# Reshaping a minibinder against a phosphopantetheine-containing protein

Our target is a phosphopantetheine-containing protein from Saccharomonospora, or possibly one domain of it. The site spans helices and neighbouring loops, with a hydrophobic patch beside a run of acidic residues.

Here is the target: MTMPDAGEKGSSDQIGKWLVQQVSAFSGVAAEQIDVTAPLSEYGLDSVSALAICAAIEDEYDIEIEPTLLWDVDTVSALVDSIVERLP

And here is our starting minibinder, 91 residues long: SRARKRRINRLMIAAVVAYVPYGDAALAQRYIRETRRAAEQLPPSPVRERVRELFPRYLEIHPTLRAARSEREREERLRRIFLIERAIRRA

Modelled complex:
């Protein structure tokens, strides 16, 4: 399948940008300072924030993800991959 | 309505955020009261039945979130809350 350009909601780039905004909102770190390859723990996110982000992902993309993934998972980049794999 | 379901789900999460990282029991209770009010306004529906089934369980778990003796114990309680929220979201 030909992927839409970077402006489409379901693209890896758009999902990454959306996720960065969620991490920014819960961590208080400016979106520009969030490294998609850095561990999420570097931004002070705890298990409550992980739960909230997981719920937001499932609501936004209408998919199911393992909450234990977010407690053990590491990076925005890894979350993007997980979301993309579950999109119809 | 679907908007009322979404509001219930968001309030349930907000009550956890208010209670655990913020330590603000009064704000958490305000969100819980708003959740209860929104649930009472649901018309007869599968969503309403699911909320009536699961919200009491949520209310049993929520006050225990700050009493967990370890991060692992808190994560297990948070997982139970997440599964309740997900079940309502999917109703």
């Amino acid at each position: 399948m030909t992927m839409p350009d970077a402006g489409e909601k379901g693209s890896s780039d758009q999902i990454g940008k959306w996720l960065v905004q969620q991490v920014s909102a819960f961590s208080g770190v400016a979106a520009e300072q969030i490294d998609v390859t850095a561990p999420l723990s570097e931004y002070g996110l705890d298990s409550v924030s992980a739960l909230a982000i997981c719920a937001a992902i499932e609501d936004e993309y209408d998919i199911e993800i393992e909450p234990t993934l977010l407690w053990d998972v590491d990076t925005v980049s890894a979350l993007v991959d997980s979301i993309v794999e579950r999109l119809p | 309505s679907r908007a009322r379901k979404r509001r219930i789900n968001r309030l349930m999460i907000a009550a956890v955020v208010a209670y655990v990282p913020y330590g603000d029991a009064a704000l958490a209770q305000r969100y819980i009261r708003e959740t209860r009010r929104a649930a009472e306004q649901l018309p007869p529906s599968p969503v309403r039945e699911r909320v009536r089934e699961l919200f009491p369980r949520y209310l049993e778990i929520h006050p225990t979130l700050r009493a967990a003796r370890s991060e692992r114990e808190r994560e297990e309680r948070l997982r139970r809350i997440f599964l309740i929220e997900r079940a309502i979201r999917r109703a």

The binder meets the site with helices 1 and 4, and each trial mutates the best design so far, which we call the current lead. Every structure and binding effect here is computed; none is measured.

## Trial 1: P21→K

We begin in binder helix 1, where P21 rests against target V48. With lysine there, predicted binding is improved, and the variant becomes the current lead. K21 forms a salt bridge with target D46 and a hydrogen bond with target S49. The gain probably comes from reaching polar partners that proline cannot engage.

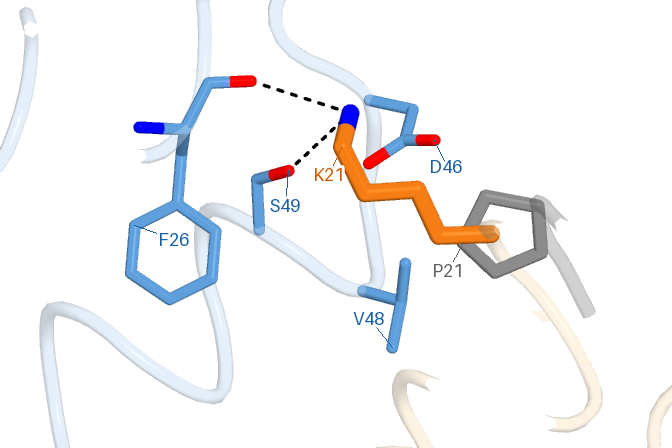
P21→K, with the old side chain gray, the new one orange, and target F26, D46, V48 and S49 blue. Only one of the repeated predictions is pictured each time, with dashes for its possible hydrogen bonds; the text goes by what most predictions agree on, which may be fewer bonds.

## Trial 2: E71→R + R86→F

Over in helix 4, binder E71 hydrogen-bonds to target S47, and binder R86 pairs with target E58, E64 and E66. Replacing both scores far below the current lead. The binder cannot be placed reliably, so we have no new contacts to read. Phenylalanine plausibly suits that acidic cluster poorly, but either mutation could be responsible.

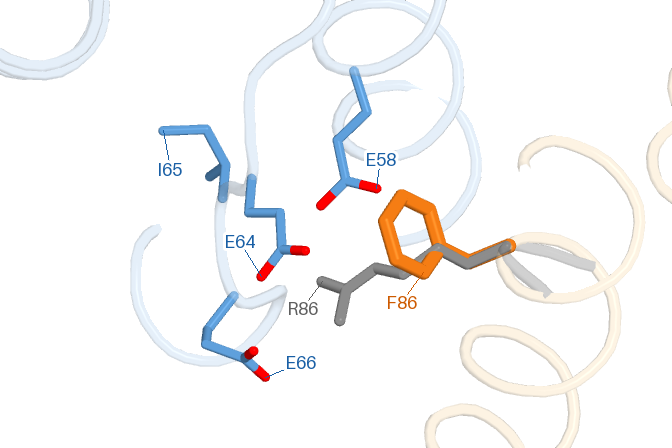
R86→F, laid onto the earlier design's pose, with target E58, E64, I65 and E66.

## Trial 3: V20→A + E85→L

Binder V20 leans on target V48, while binder E85 only grazes target A55. This pair scores above the current lead, and we keep both. A20 still meets V48, L85 stays peripheral, and salt bridges appear from binder R10 and R89 to target E60 and D62, respectively. Shedding negative charge near an acidic surface may help, though we cannot separate the mutations.

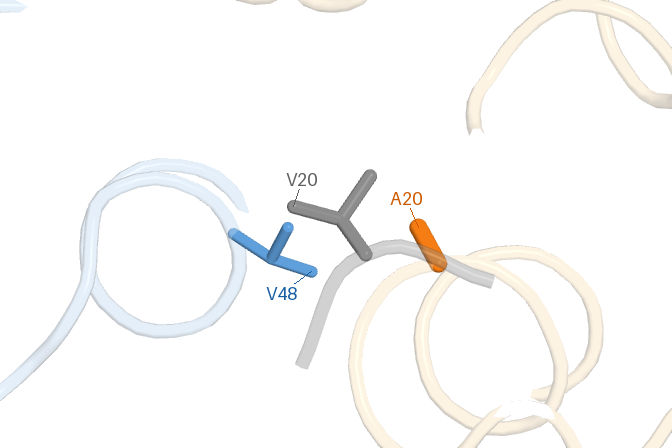
V20→A beside target V48.

## Trial 4: R6→K + R79→P

Binder R6 bonds to the backbone of target D59 and pairs with target D59 and E60; binder R79 brushes target L51, E66 and P67. Predicted binding is sharply reduced. K6 keeps the backbone bond, loses the salt bridges and sits near the like-charged target K9, while P79 hardly reaches the target. Proline, lacking a backbone NH, may disturb helix 4.

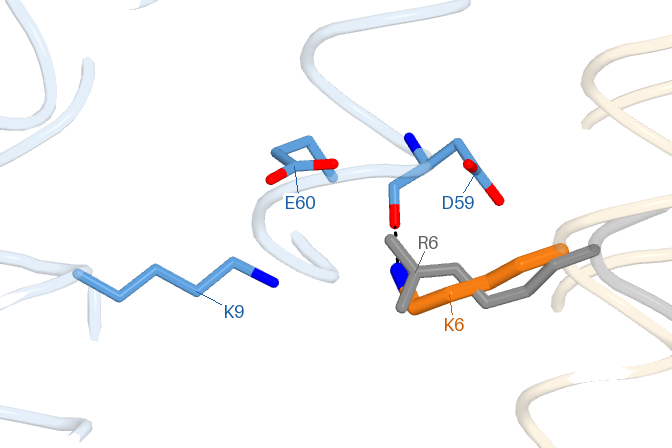
R6→K with target K9, D59 and E60.

## Trial 5: R6→K

Now the binder arginine facing target D59 and E60 changes alone. Predicted binding is essentially unchanged, and the current lead stays. K6 holds both a backbone hydrogen bond and a salt bridge to target D59. Lysine seems an adequate substitute, which points to proline as the main problem in the previous trial.

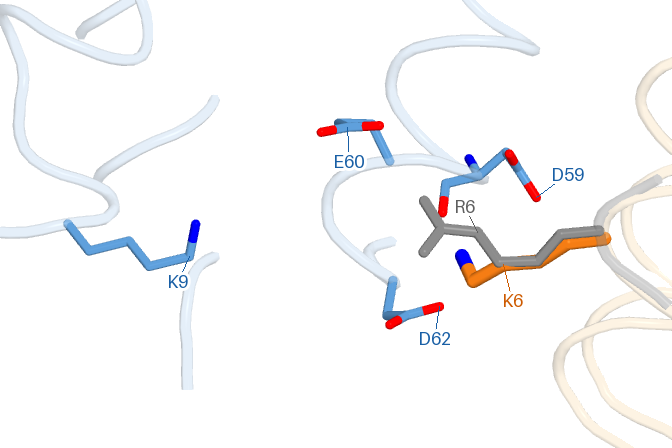
R6→K with target K9, D59, E60 and D62.

## Trial 6: V17→F

In helix 1, binder V17 sits against target F26. Phenylalanine here scores far below the current lead. The ring still meets F26, while binder R6 loses its bond to the backbone of target D59. Perhaps the extra bulk shifts the helix, but the contacts hardly explain so large a drop.

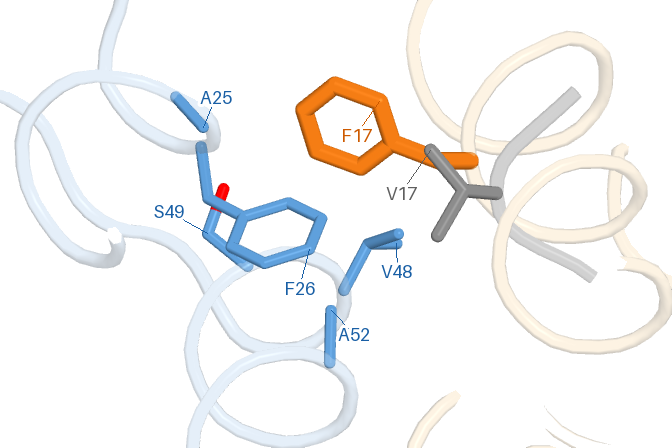
V17→F among target A25, F26, V48, S49 and A52.

## Trial 7: I13→V + P44→E

Binder I13 lies over target A52 and A55, and binder P44, in a loop, has no lasting target contact. The variant scores about level with the current lead and is not kept. V13 retains only A52, E44 finds no steady partner, and binder I81 picks up target L51, possibly offsetting the lost packing.

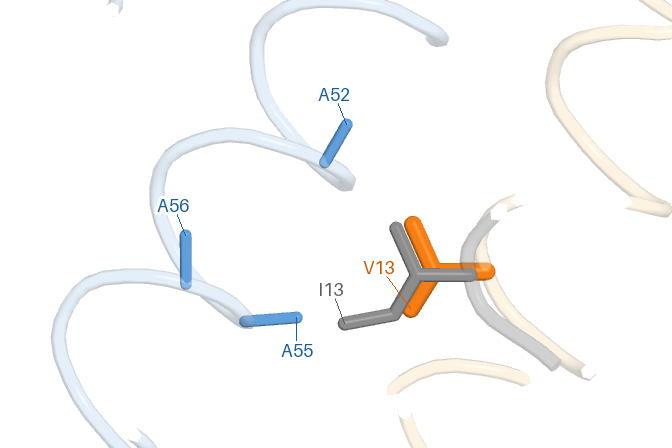
I13→V with target A52, A55 and A56.

## Trial 8: K21→H + E71→R

Binder K21 now touches target F26 and V48 as well as D46 and S49; binder E71 bonds to target S47. Together these mutations reduce predicted binding. H21 keeps V48 but trades the D46 salt bridge for a hydrogen bond, and R71 holds nothing steadily. Either loss could account for the decline.

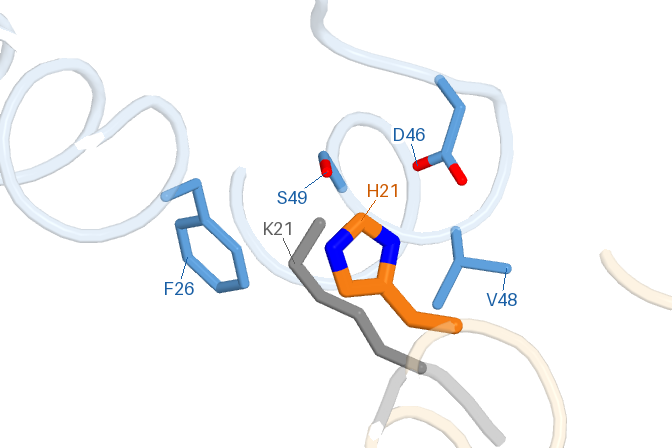
K21→H with target F26, D46, V48 and S49.

## Trial 9: E75→V + R79→I

Both residues sit loosely at the interface, binder E75 near target S47 and binder R79 near target L51, E66 and P67. Predicted binding is improved, and both mutations join the current lead. I79 settles against P67, while V75 only skims S47 and L51. Compact nonpolar side chains may suit this edge better than charged ones, though neither earns the credit alone.

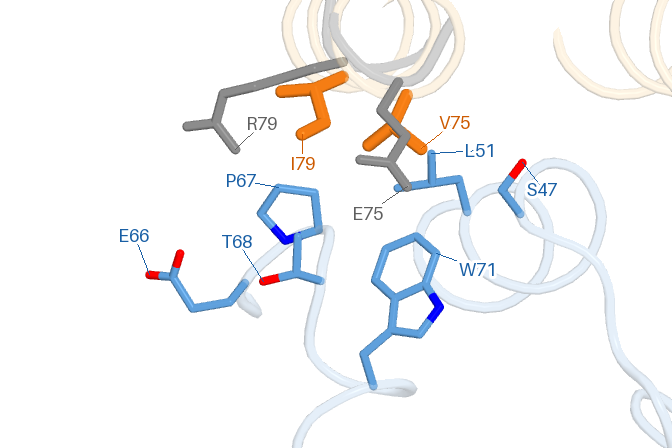
E75→V + R79→I with target S47, L51, E66, P67, T68 and W71.

## Trial 10: R90→H

Near the binder's C terminus, R90 forms a salt bridge with target E64. Histidine leaves predicted binding about the same, so arginine stays. H90 lies against E64 and hydrogen-bonds to it, suggesting that a polar contact can stand in for a full charge here.

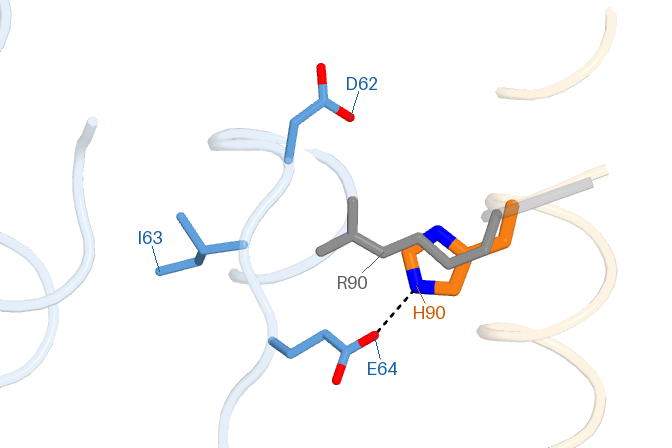
R90→H with target D62, I63 and E64.

## Trial 11: I79→Y

We return to binder I79, which rests on target P67. With tyrosine, the design scores far below the current lead. Yet Y79 keeps P67, reaches target W71 and hydrogen-bonds to target E66. The contacts do not explain the loss; a large, rigid ring may be hard to accommodate.

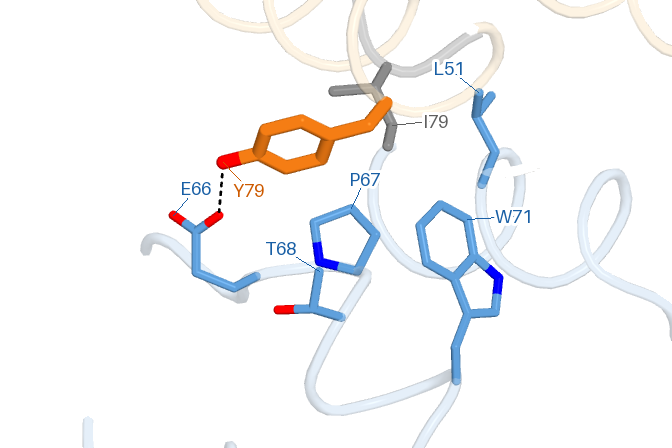
I79→Y with target L51, E66, P67, T68 and W71.

## Trial 12: R86→K

Binder R86 bridges target E58 and E64 and bonds to the backbone of target I65. Predicted binding is reduced with lysine, although K86 keeps all those partners. Arginine's broad guanidinium group probably serves several acceptors with better geometry than a single amino group can.

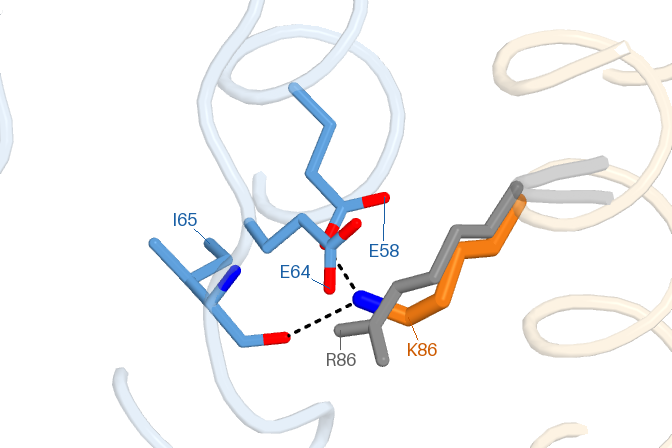
R86→K with target E58, E64 and I65.

## Trial 13: V75→L + L78→V

Binder V75 is at the fringe, near target S47 and L51, while binder L78 nestles among target S47, V48 and L51. Swapping the two greatly reduces predicted binding. L75 reaches target W71, and V78 keeps V48 and L51 but loses S47. Valine may fill the space at 78 less well, though leucine at 75 could also contribute.

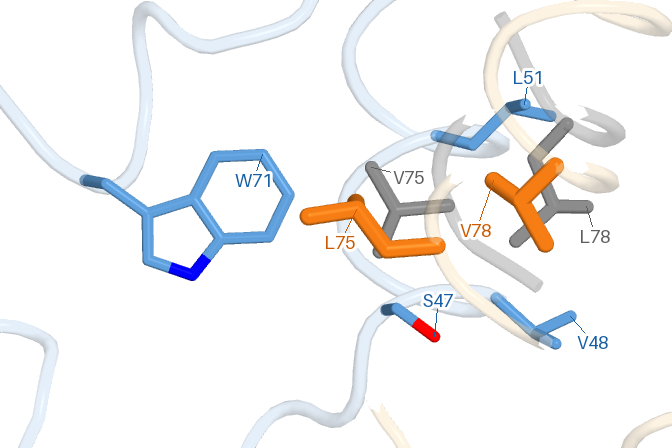
V75→L + L78→V with target S47, V48, L51 and W71.

## Trial 14: R74→W + R86→H

Binder R74 lightly contacts target S47 and V48, and binder R86 holds target E58, E64 and I65. This variant scores far below the current lead. W74 lies against V48. H86 hydrogen-bonds to E58 and touches target E64 and P67, but the salt bridges and backbone bond are gone. That loss is a likely cause, with tryptophan's bulk another candidate.

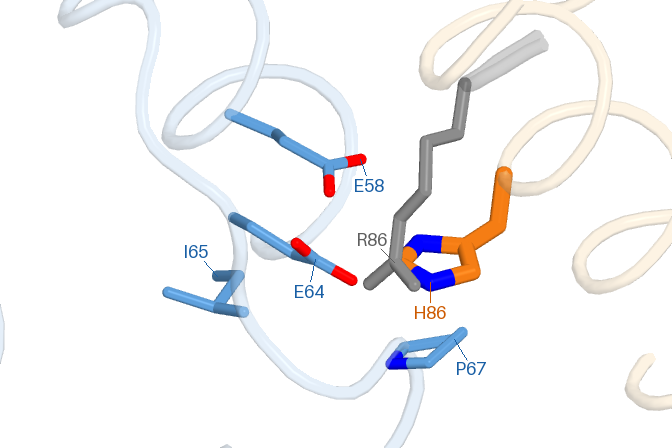
R86→H with target E58, E64, I65 and P67.

## Trial 15: I13→V

Binder I13, now resting on target A55, is shortened on its own. We see no appreciable change in predicted binding, and isoleucine stays. V13 meets target A52 instead, so this alanine-lined surface appears to accept either branched side chain.

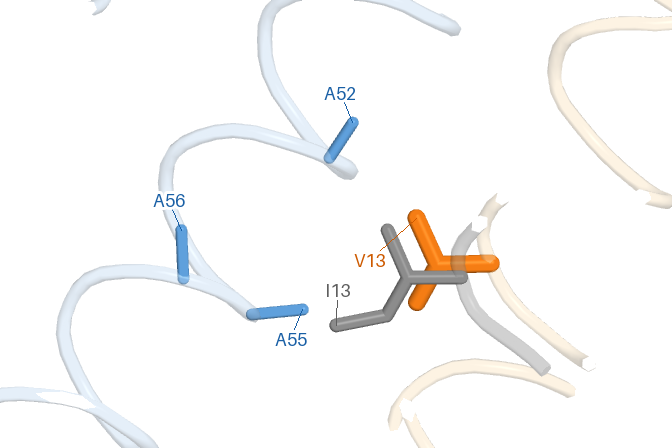
I13→V beside target A52, A55 and A56.

## Trial 16: E71→D + R74→L

Binder E71 hydrogen-bonds to target S47, while binder R74 just reaches target S47 and V48. The pair scores above the current lead and replaces it. D71 preserves the hydrogen bond, and L74 only grazes V48, so the contacts offer little explanation. A shorter, less flexible acid might help, as might a modest nonpolar neighbour for V48.

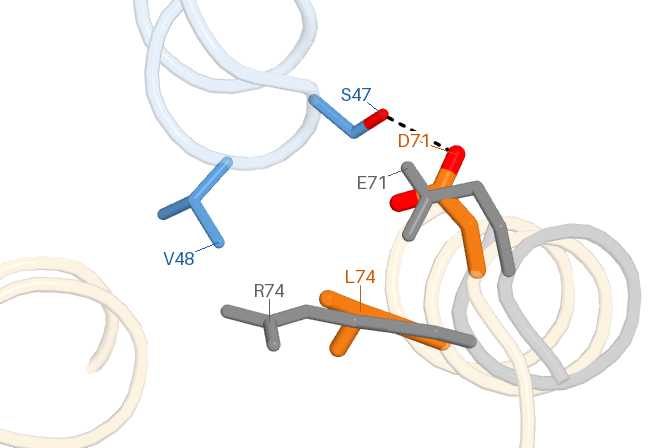
E71→D + R74→L with target S47 and V48.

## Trial 17: V17→M + L74→I

Binder V17 contacts target F26, and binder L74 sits at the edge of target V48. Predicted binding is reduced. M17 spreads across target F26, V48, S49 and A52, binder K21 loses F26, and I74 remains marginal. Like phenylalanine, methionine may crowd position 17, although isoleucine's weaker preference for helices could matter too.

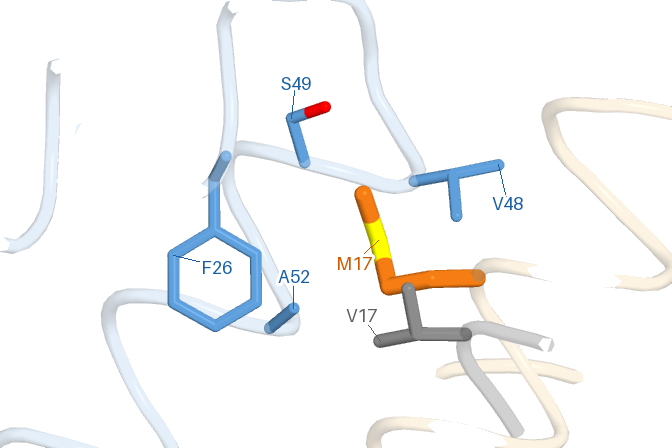
V17→M with target F26, V48, S49 and A52.

## Trial 18: R6→H + I79→F

Binder R6, close to target K9, engages target E60 and the D59 backbone; binder I79 covers target P67. The result scores far below the current lead. H6 touches and hydrogen-bonds to D59 but makes no salt bridge, and F79 stays on P67. The tyrosine result makes the ring at 79 a suspect, alongside the lost charge at 6.

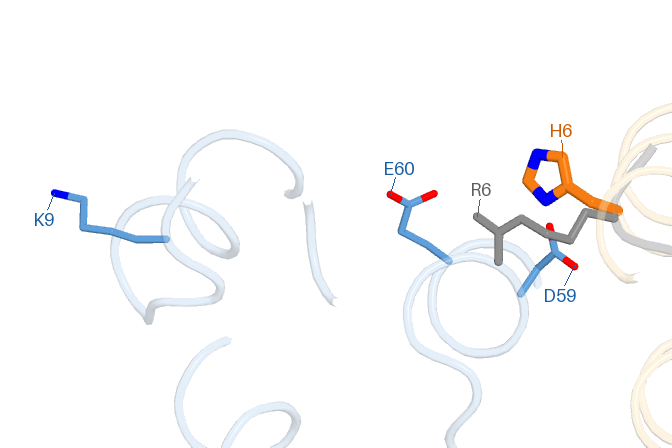
R6→H with target K9, D59 and E60.

## Trial 19: F82→Y + R89→L

Binder F82 sits among target C54, A55, E58 and P67. Binder R89 pairs with target E58 and D62 and bonds to the backbone of target I63. Predicted binding is severely reduced, and no trustworthy arrangement of the complex emerges. Burying a hydroxyl and removing salt bridges could each be costly, but we cannot tell which matters more.

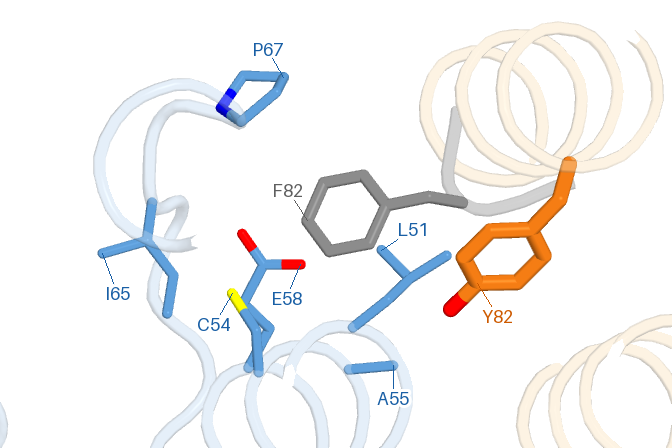
F82→Y with target L51, C54, A55, E58, I65 and P67.

## The design we arrive at

The best design overall comes from trial 16 and scores far above the start. It carries V20→A + P21→K + E71→D + R74→L + E75→V + R79→I + E85→L, and its interface is predicted with confidence.

Here is its sequence: SRARKRRINRLMIAAVVAYAKYGDAALAQRYIRETRRAAEQLPPSPVRERVRELFPRYLEIHPTLRAARSDRELVERLIRIFLILRAIRRA

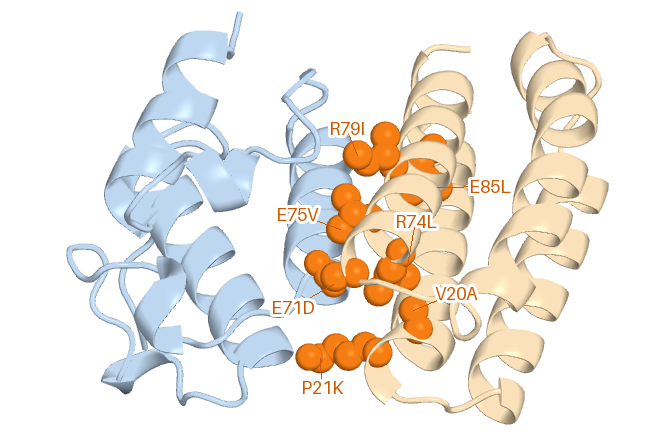
The whole final complex, with the target pale blue, the binder pale orange and side chains that differ from the start as orange spheres.

## What this target wants from a binder

First, the predictions favor positive charge facing the target's acids. Binder R6 and R10 cover target D59 and E60, while binder R86, R89 and R90 cover target E58, D62 and E64. Binder position 86 prefers arginine, whereas 6 tolerates lysine and 90 tolerates histidine. Across the site, the favored arrangement has binder K21 reaching target D46 and S49, and an acid at binder 71 bonding to target S47.

Second, they favor closely sized nonpolar side chains over target F26, V48, L51, A55 and P67. On the binder, that means isoleucine or valine at 13, with V17, A20, L78, I79 and F82. Aliphatic residues in place of charged ones at binder 74, 75 and 85 also accompany gains, though always with a second mutation.

Finally, they disfavor aromatic rings at binder 17 and 79, and probably proline within helix 4. Variants that shorten binder L78 or replace F82 and R89 also fare poorly, with the blame unresolved. Several larger side chains touch more of the target in designs that score lower, so fit appears to count for more than added contact.